Antibody Fv design against O-succinylbenzoic acid--CoA ligase

The target was O-succinylbenzoic acid--CoA ligase from Rhodococcus wratislaviensis.

Target sequence (residues written without a prefix): MAYIDQDGWLFIVDRRTDMMLSGEVNIYPAEVEDVMRVNAAIDDIAVLGLPDDEWGQRVHAVVVPSSTVEAGDVLAREILSATARSLAKFKIPKTLEFHESLPYSPTGKLLRRVLRDELTH

Starting Fv (heavy chain H: and light chain L:, each numbered sequentially): VH: EVQLVESGGGLVKPGGSLRLSCAASGYISDDFISHWVRQAPGKGLEWIGYIWPAKNAIHYNEKFKTRFTISVDKAKNSAYLQMNSLRAEDTAVYYCTRNEANNADLTYWGQGTLVTVSS VL: DIQMTQSPSSLSASVGDRVTITCRASEDISNELAWYQQKPGKVPKLLIYDATKLRTGVPSRFSGTGSGTDYTLTISSLQPEDVATYFCQQDHDETMTFGQGTKLEIK

Folding the sequences together gives this model.
């Protein structure tokens, strides 16, 4: 089960799917990724639920930044601000971090499970 | 039609090095994933690794990671396998394979090139 | 690494027989499994992907079933041209692992 707080943050309780829930509304990582991917500062993106001490899970984004921009807190705020113009508040990632690359299967499938495991170790 | 042609195989002594090439033709997409797979005589298939330039992603079978290097020259539409510190058990037919990024299977296979590691 | 174990290693069957080949993964691979056919002297060809989906052009006598760790390739009525070695392959993690192969012959 999942729920959303008064500030629109999504919380997911240990689901085994790529689907995230916000209140009683389903949030698919691919939907959030597709919206964010149009930002020229983003070369690649993965959206997933991570464990959160307060709410069970939170929406988290892992971004591969464009080679033309410098990763950091300024860029993260700019990306989230731009995303807020295109998504309902409860769908906006609560946290965001930058990676050099994302884990893919040899046939081109994004491995959110592998990424989640790396982020929780 | 997409065609993959491997070259550079041959006889090499243990401890030696060899560079295999894979020339691709007929591609209409520039978003591809290149793989190397080998098959020892009378044995099964063993995946070596892949490279996906568009995602800056590369991964190896851990068995080969320290001795083998995969690279791509996109301008020449070619992939390479650099093999170092060769051993007798590396004797095999080496295949290059490719899939387009929007195709989730190993669709295109070359005919293979034989590498023999022998004293 | 995810290990893939095929059974049997070889088998002989008559034309028209129903043939099954099994593949067991060392962990749950969520149907991220392919089956390949390699005829003698030829390169491998994909038959089935995502455990159950037939590749275009593959005869309907081939089918895939299974889930979790256990998967099966079935040939409903064996034909002479089905003489080959069959491999399963996982793509559930960042690596690709093949089963050791099952050699199928006609009696």
């Amino acid at each position: 089960m999942a729920y959303i707080d008064q500030d629109g943050w999504l919380f997911i309780v240990d689901r085994r799917t790529d689907m995230m829930l916000s209140g009683e509304v389903n949030i698919y990582p691919a939907e959030v990724e597709d919206v964010m991917r149009v930002n020229a500062a983003i070369d690649d993106i993965a959206v997933l639920g991570l464990p959160d001490d307060e709410w069970g899970q939170r929406v988290h984004a892992v971004v591969v930044p464009s080679s033309t921009v410098e990763a950091g807190d300024v860029l993260a705020r700019e990306i989230l601000s731009a995303t807020a113009r295109s998504l309902a508040k409860f769908k906006i990632p609560k946290t965001l971090e930058f990676h050099e690359s994302l884990p893919y299967s040899p046939t081109g499938k994004l491995l959110r499970r592998v990424l989640r495991d790396e982020l929780t170790h | 039609e997409v065609q993959l042609v491997e070259s550079g195989g041959g006889l090499v002594k243990p401890g030696g090095s060899l560079r295999l090439s894979c020339a691709a033709s007929g591609y209409i997409s520039d978003d591809f994933i290149s793989h190397w797979v080998r098959q020892a005589p009378g044995k099964g298939l063993e995946w070596i690794g892949y490279i996906w330039p568009a995602k800056n992603a590369i991964h190896y079978n851990e068995k080969f990671k320290t001795r083998f290097t995969i690279s791509v020259d996109k301008a020449k539409n070619s992939a390479y396998l650099q093999m170092n510190s060769l051993r007798a058990e590396d004797t095999a037919v080496y295949y290059c394979t490719r899939n387009e990024a929007n195709n989730a299977d190993l669709t295109y296979w070359g005919q293979g090139t034989l590498v023999t590691v022998s004293s | 690494d995810i290990q893939m174990t095929q059974s049997p290693s070889s088998l002989s069957a008559s034309v028209g027989d129903r043939v099954t080949i099994t593949c067991r993964a060392s962990e749950d691979i969520s149907n991220e499994l392919a089956w390949y056919q390699q005829k003698p002297g030829k390169v491998p060809k994909l038959l089935i992907y995502d455990a159950t989906k037939l590749r275009t052009g593959v005869p309907s006598r081939f089918s895939g079933t299974g889930s979790g760790t256990d998967y099966t390739l079935t040939i409903s009525s064996l034909q002479p041209e089905d003489v080959a070695t069959y491999f399963c392959q996982q793509d559930h993690d960042e690596t690709m692992t093949f089963g050791q192969g099952t050699k199928l012959e006609i009696k």

All structures and outcomes described here were computed, and none was tested experimentally.

The replacement H:N56S left predicted affinity essentially unchanged. The CDR-H2 asparagine had only grazed S101 and serine made no lasting contact, so there was probably little to lose. The starting design remained the running best.

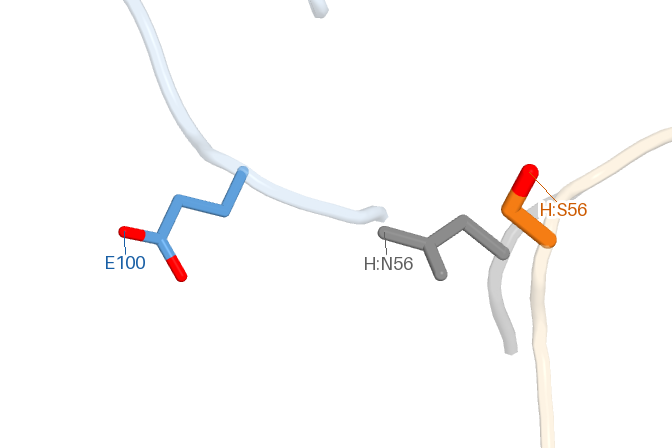
H:N56S near target E100, with the old side chain in gray, the new one in orange and target residues in blue. Here and below, any dashes link polar atoms that lie close in one sampled model; some don't hold up in repeat predictions, and the text doesn't count them.

H:W52Y/H:K55V/L:M96V also made little difference to predicted affinity and was set aside. Tyrosine lay against Y104 and G108 as tryptophan had, and L:V96 still met P106. H:V55 kept the contact with Y104 but gave up the salt bridge to D44, suggesting that this charge pair was dispensable or its loss was offset.

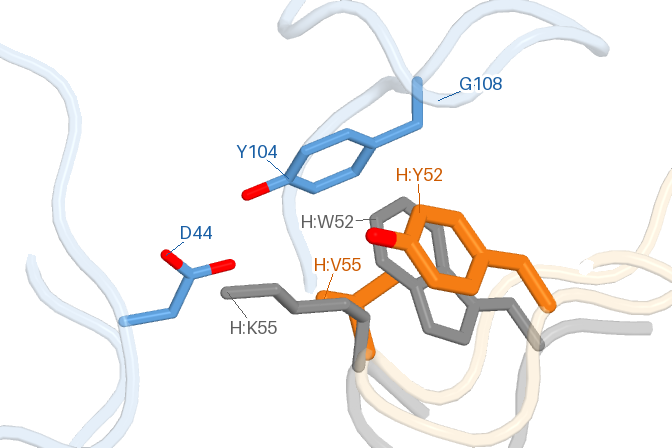
H:K55V and H:W52Y with target D44, Y104 and G108.

With H:Y50I/H:W52R/L:T95Y, predicted affinity decreased sharply. H:Y50 had hydrogen-bonded to the Y104 backbone and rested against P106, H:W52 had covered Y104 and G108, and L:T95 had brushed P106. The variant could not be placed reliably on the target. Losing both CDR-H2 aromatics was a plausible cause, although added bulk in CDR-L3 may have contributed.

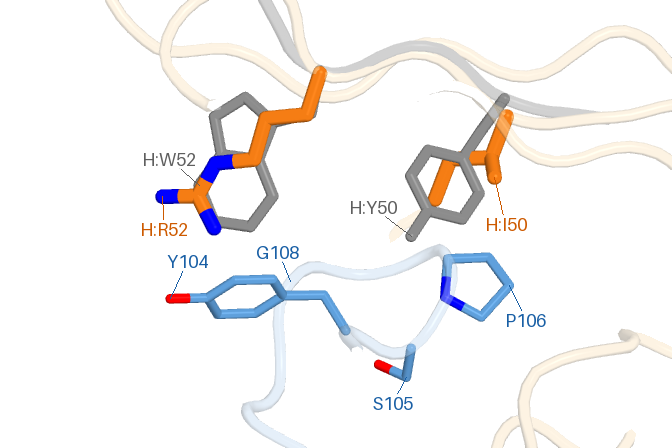
H:W52R and H:Y50I, overlaid on the earlier design's pose, with target Y104, S105, P106 and G108.

H:H35K increased predicted affinity and became the running best. Like histidine, the CDR-H1 lysine lay against P106 and hydrogen-bonded to its backbone. H:W47 lost touch with P106, but H:I33 reached it, and H:N102 gained a hydrogen bond to the G108 backbone. The more flexible donor may have let this target loop settle better among the heavy-chain loops.

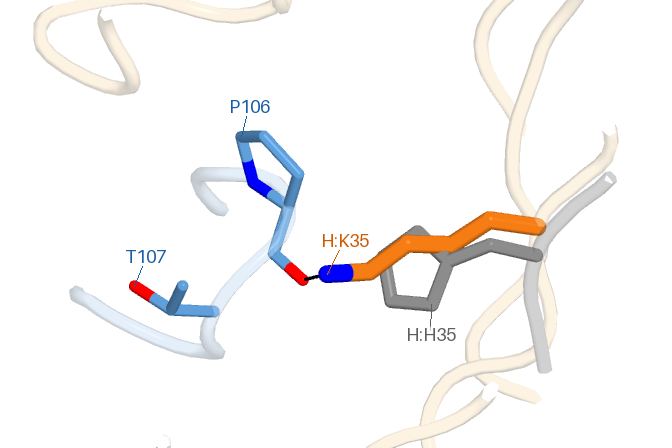
H:H35K with target P106 and T107.

L:D50E/L:E94T/L:T95P caused a large decrease in predicted affinity, leaving no trustworthy model of the complex. Previously, L:D50 had formed a salt bridge with K109, L:E94 had lain against P103 despite the like charge of nearby E118, and L:T95 had skimmed P106. Proline might have distorted CDR-L3, but the individual effects could not be separated.

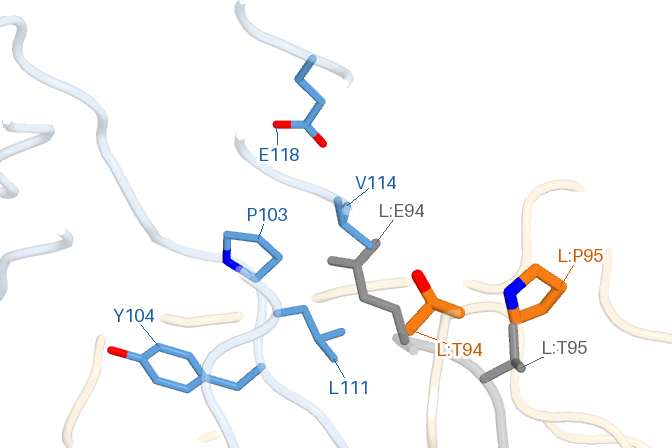
L:E94T and L:T95P with target P103, Y104, L111, V114 and E118.

Predicted affinity decreased steeply with H:H59W. The CDR-H2 histidine had been only marginally in contact with Y104, and tryptophan found no stable partner. Elsewhere, the hydrogen bond from H:K35 to P106, the backbone hydrogen bond from L:H92 to R113 and the contact of L:E94 with P103 disappeared. The larger ring probably disturbed the fit of both chains.

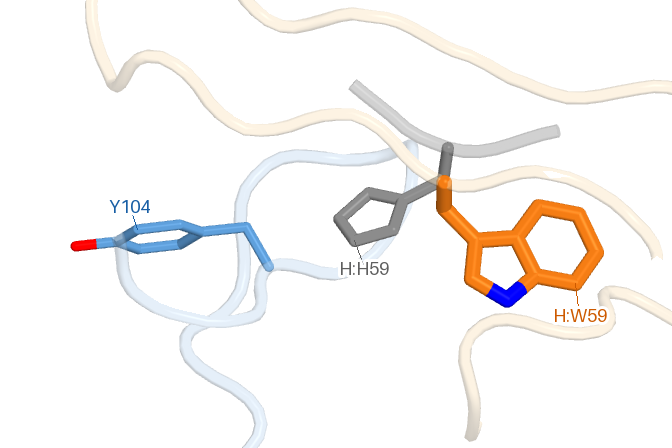
H:H59W with target Y104.

For H:A57V/L:E32D/L:D93T, predicted affinity increased, and all three replacements were carried forward. H:V57 came within light contact of S101, L102 and Y104, which alanine had not. In CDR-L1, the shorter L:D32 kept the salt bridge to K109 and also nestled against it. L:T93, like aspartate, only skirted the target. A snugger fit around K109 may have helped outweigh the loss of H:N102's hydrogen bonds, though no replacement was tested alone.

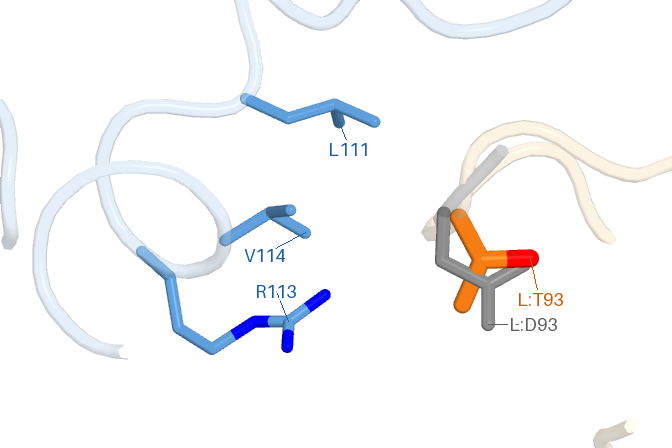
L:D93T with target L111, R113 and V114.

L:N31G/L:H92Y gave about the same predicted affinity as the running best and was not kept. Neither residue at L:31 engaged the target steadily. Tyrosine at L:92 reproduced histidine's hydrogen bonds and packing with R113, suggesting that either polar ring suited the arginine.

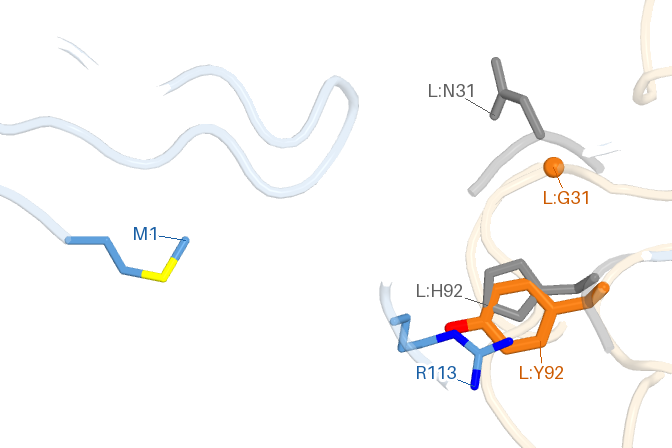
L:H92Y and L:N31G with target M1 and R113.

H:V57I/L:D32S/L:D91A decreased predicted affinity. Isoleucine made firmer contact with Y104, but both light-chain replacements removed salt bridges to K109, and alanine also gave up L:D91's hydrogen bond to T107. Stripping negative charge from around the lysine was the likeliest explanation.

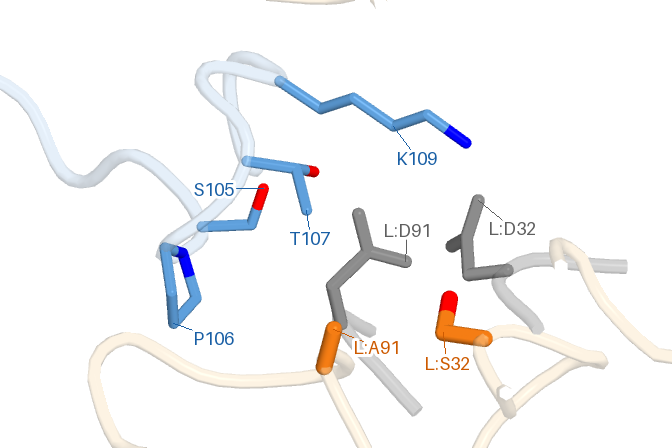
L:D91A and L:D32S with target S105, P106, T107 and K109.

An increase in predicted affinity followed H:K35Q/H:W52F, which became the running best. Glutamine kept the hydrogen bond to the P106 backbone without lysine's charge or its close packing. Phenylalanine stayed against Y104 but no longer covered G108, and H:N102 in CDR-H3 regained its hydrogen bonds to the T107 and G108 backbone. The smaller ring may have made room for this, or a neutral donor may have been easier to bury.

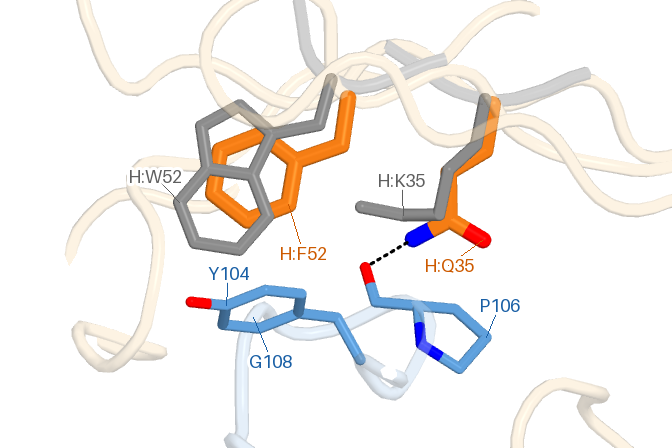
H:W52F and H:K35Q with target Y104, P106 and G108.

With H:Y50K/H:A101S, predicted affinity decreased. Lysine preserved the hydrogen bond to the Y104 backbone but lost the ring's packing against S105 and P106, and H:I33 and H:W47 also lost P106. H:S101 remained as peripheral as alanine. A hydrogen bond alone thus seemed insufficient at H:50.

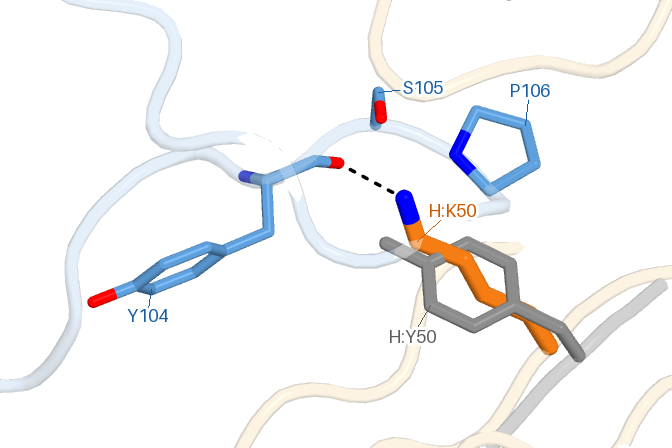
H:Y50K with target Y104, S105 and P106.

H:F52I/L:D50W/L:D91F likewise decreased predicted affinity. Isoleucine only brushed Y104, and L:W50 made no lasting contact. L:F91 lay against P106 and T107 but could not hydrogen-bond to the threonine, and both replaced aspartates forfeited their salt bridges to K109. Hydrophobic bulk appeared a poor substitute for these polar interactions.

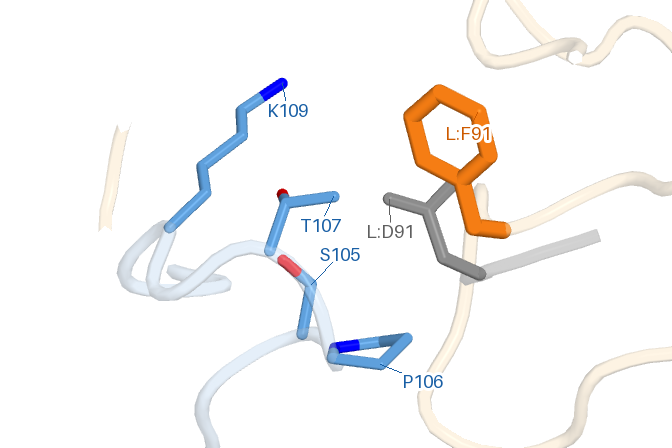
L:D91F with target S105, P106, T107 and K109.

Predicted affinity held steady with H:F52Y/L:D50N, so the running best stood. Tyrosine covered both Y104 and G108, while asparagine exchanged the salt bridge to K109 for a hydrogen bond. A neutral polar partner apparently sufficed while L:D32 and L:D91 remained acidic.

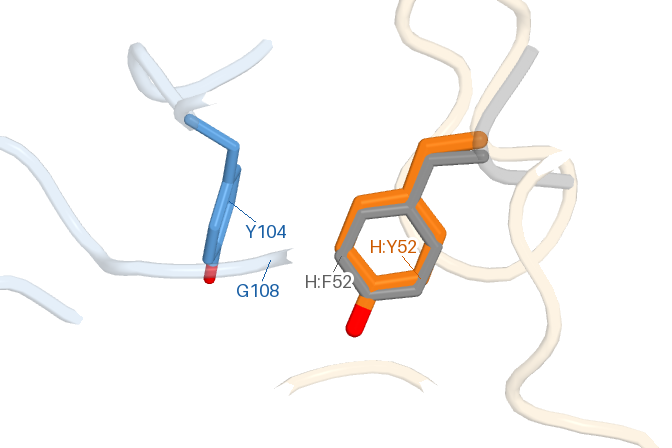
H:F52Y with target Y104 and G108.

H:F52I/H:N99G/L:T93S produced a decrease in predicted affinity. Isoleucine again reached Y104 only weakly, glycine removed the slight contact of H:N99 with P106 and T107, and L:S93 stayed at the margin, as threonine had. Loss of the aromatic ring was a likely contributor, although glycine could also have loosened CDR-H3.

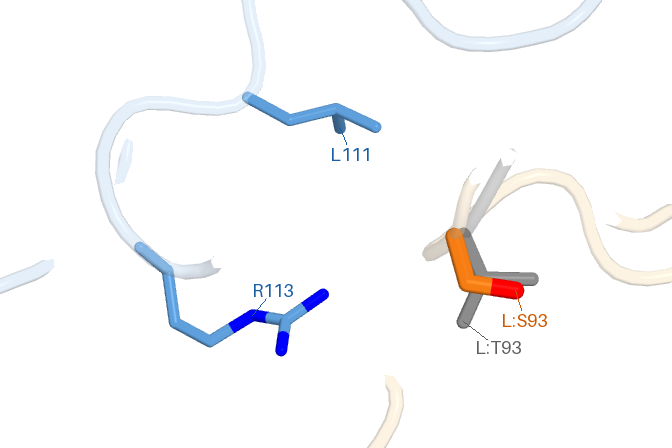
L:T93S with target L111 and R113.

The best design overall therefore carried H:H35Q/H:W52F/H:A57V/L:E32D/L:D93T. Its predicted affinity was far higher than that of the start, and its interface was modelled with confidence.

Final Fv sequence: VH: EVQLVESGGGLVKPGGSLRLSCAASGYISDDFISQWVRQAPGKGLEWIGYIFPAKNVIHYNEKFKTRFTISVDKAKNSAYLQMNSLRAEDTAVYYCTRNEANNADLTYWGQGTLVTVSS VL: DIQMTQSPSSLSASVGDRVTITCRASEDISNDLAWYQQKPGKVPKLLIYDATKLRTGVPSRFSGTGSGTDYTLTISSLQPEDVATYFCQQDHTETMTFGQGTKLEIK

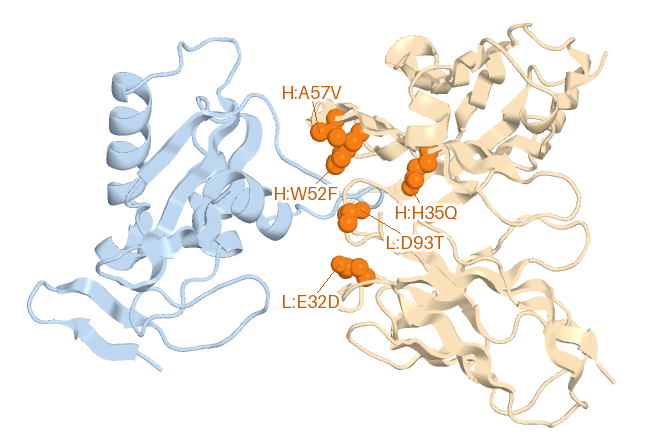
The whole final complex, with the target in pale blue, the binder in pale orange and side chains that differ from the start as orange spheres.

The predictions favored a binder that enclosed the target loop from Y104 to K109. Around Y104 and P106, they favored tyrosine at H:50, an aromatic ring at H:52 and a flexible hydrogen-bond donor such as glutamine at H:35. H:I33, H:W47 and L:M96 supplied nonpolar surface for P106, and H:N102 bonded to the T107 and G108 backbone. K109 was best matched by aspartates at L:32 and L:91, the latter also bonding to T107, with aspartate or asparagine at L:50. Either histidine or tyrosine at L:92 suited R113.

The predictions disfavored tryptophan at H:59. On the less direct evidence of combined replacements, they also weighed against nonaromatic residues at H:50 or H:52, removal of several acids around K109, and proline or tyrosine at L:95.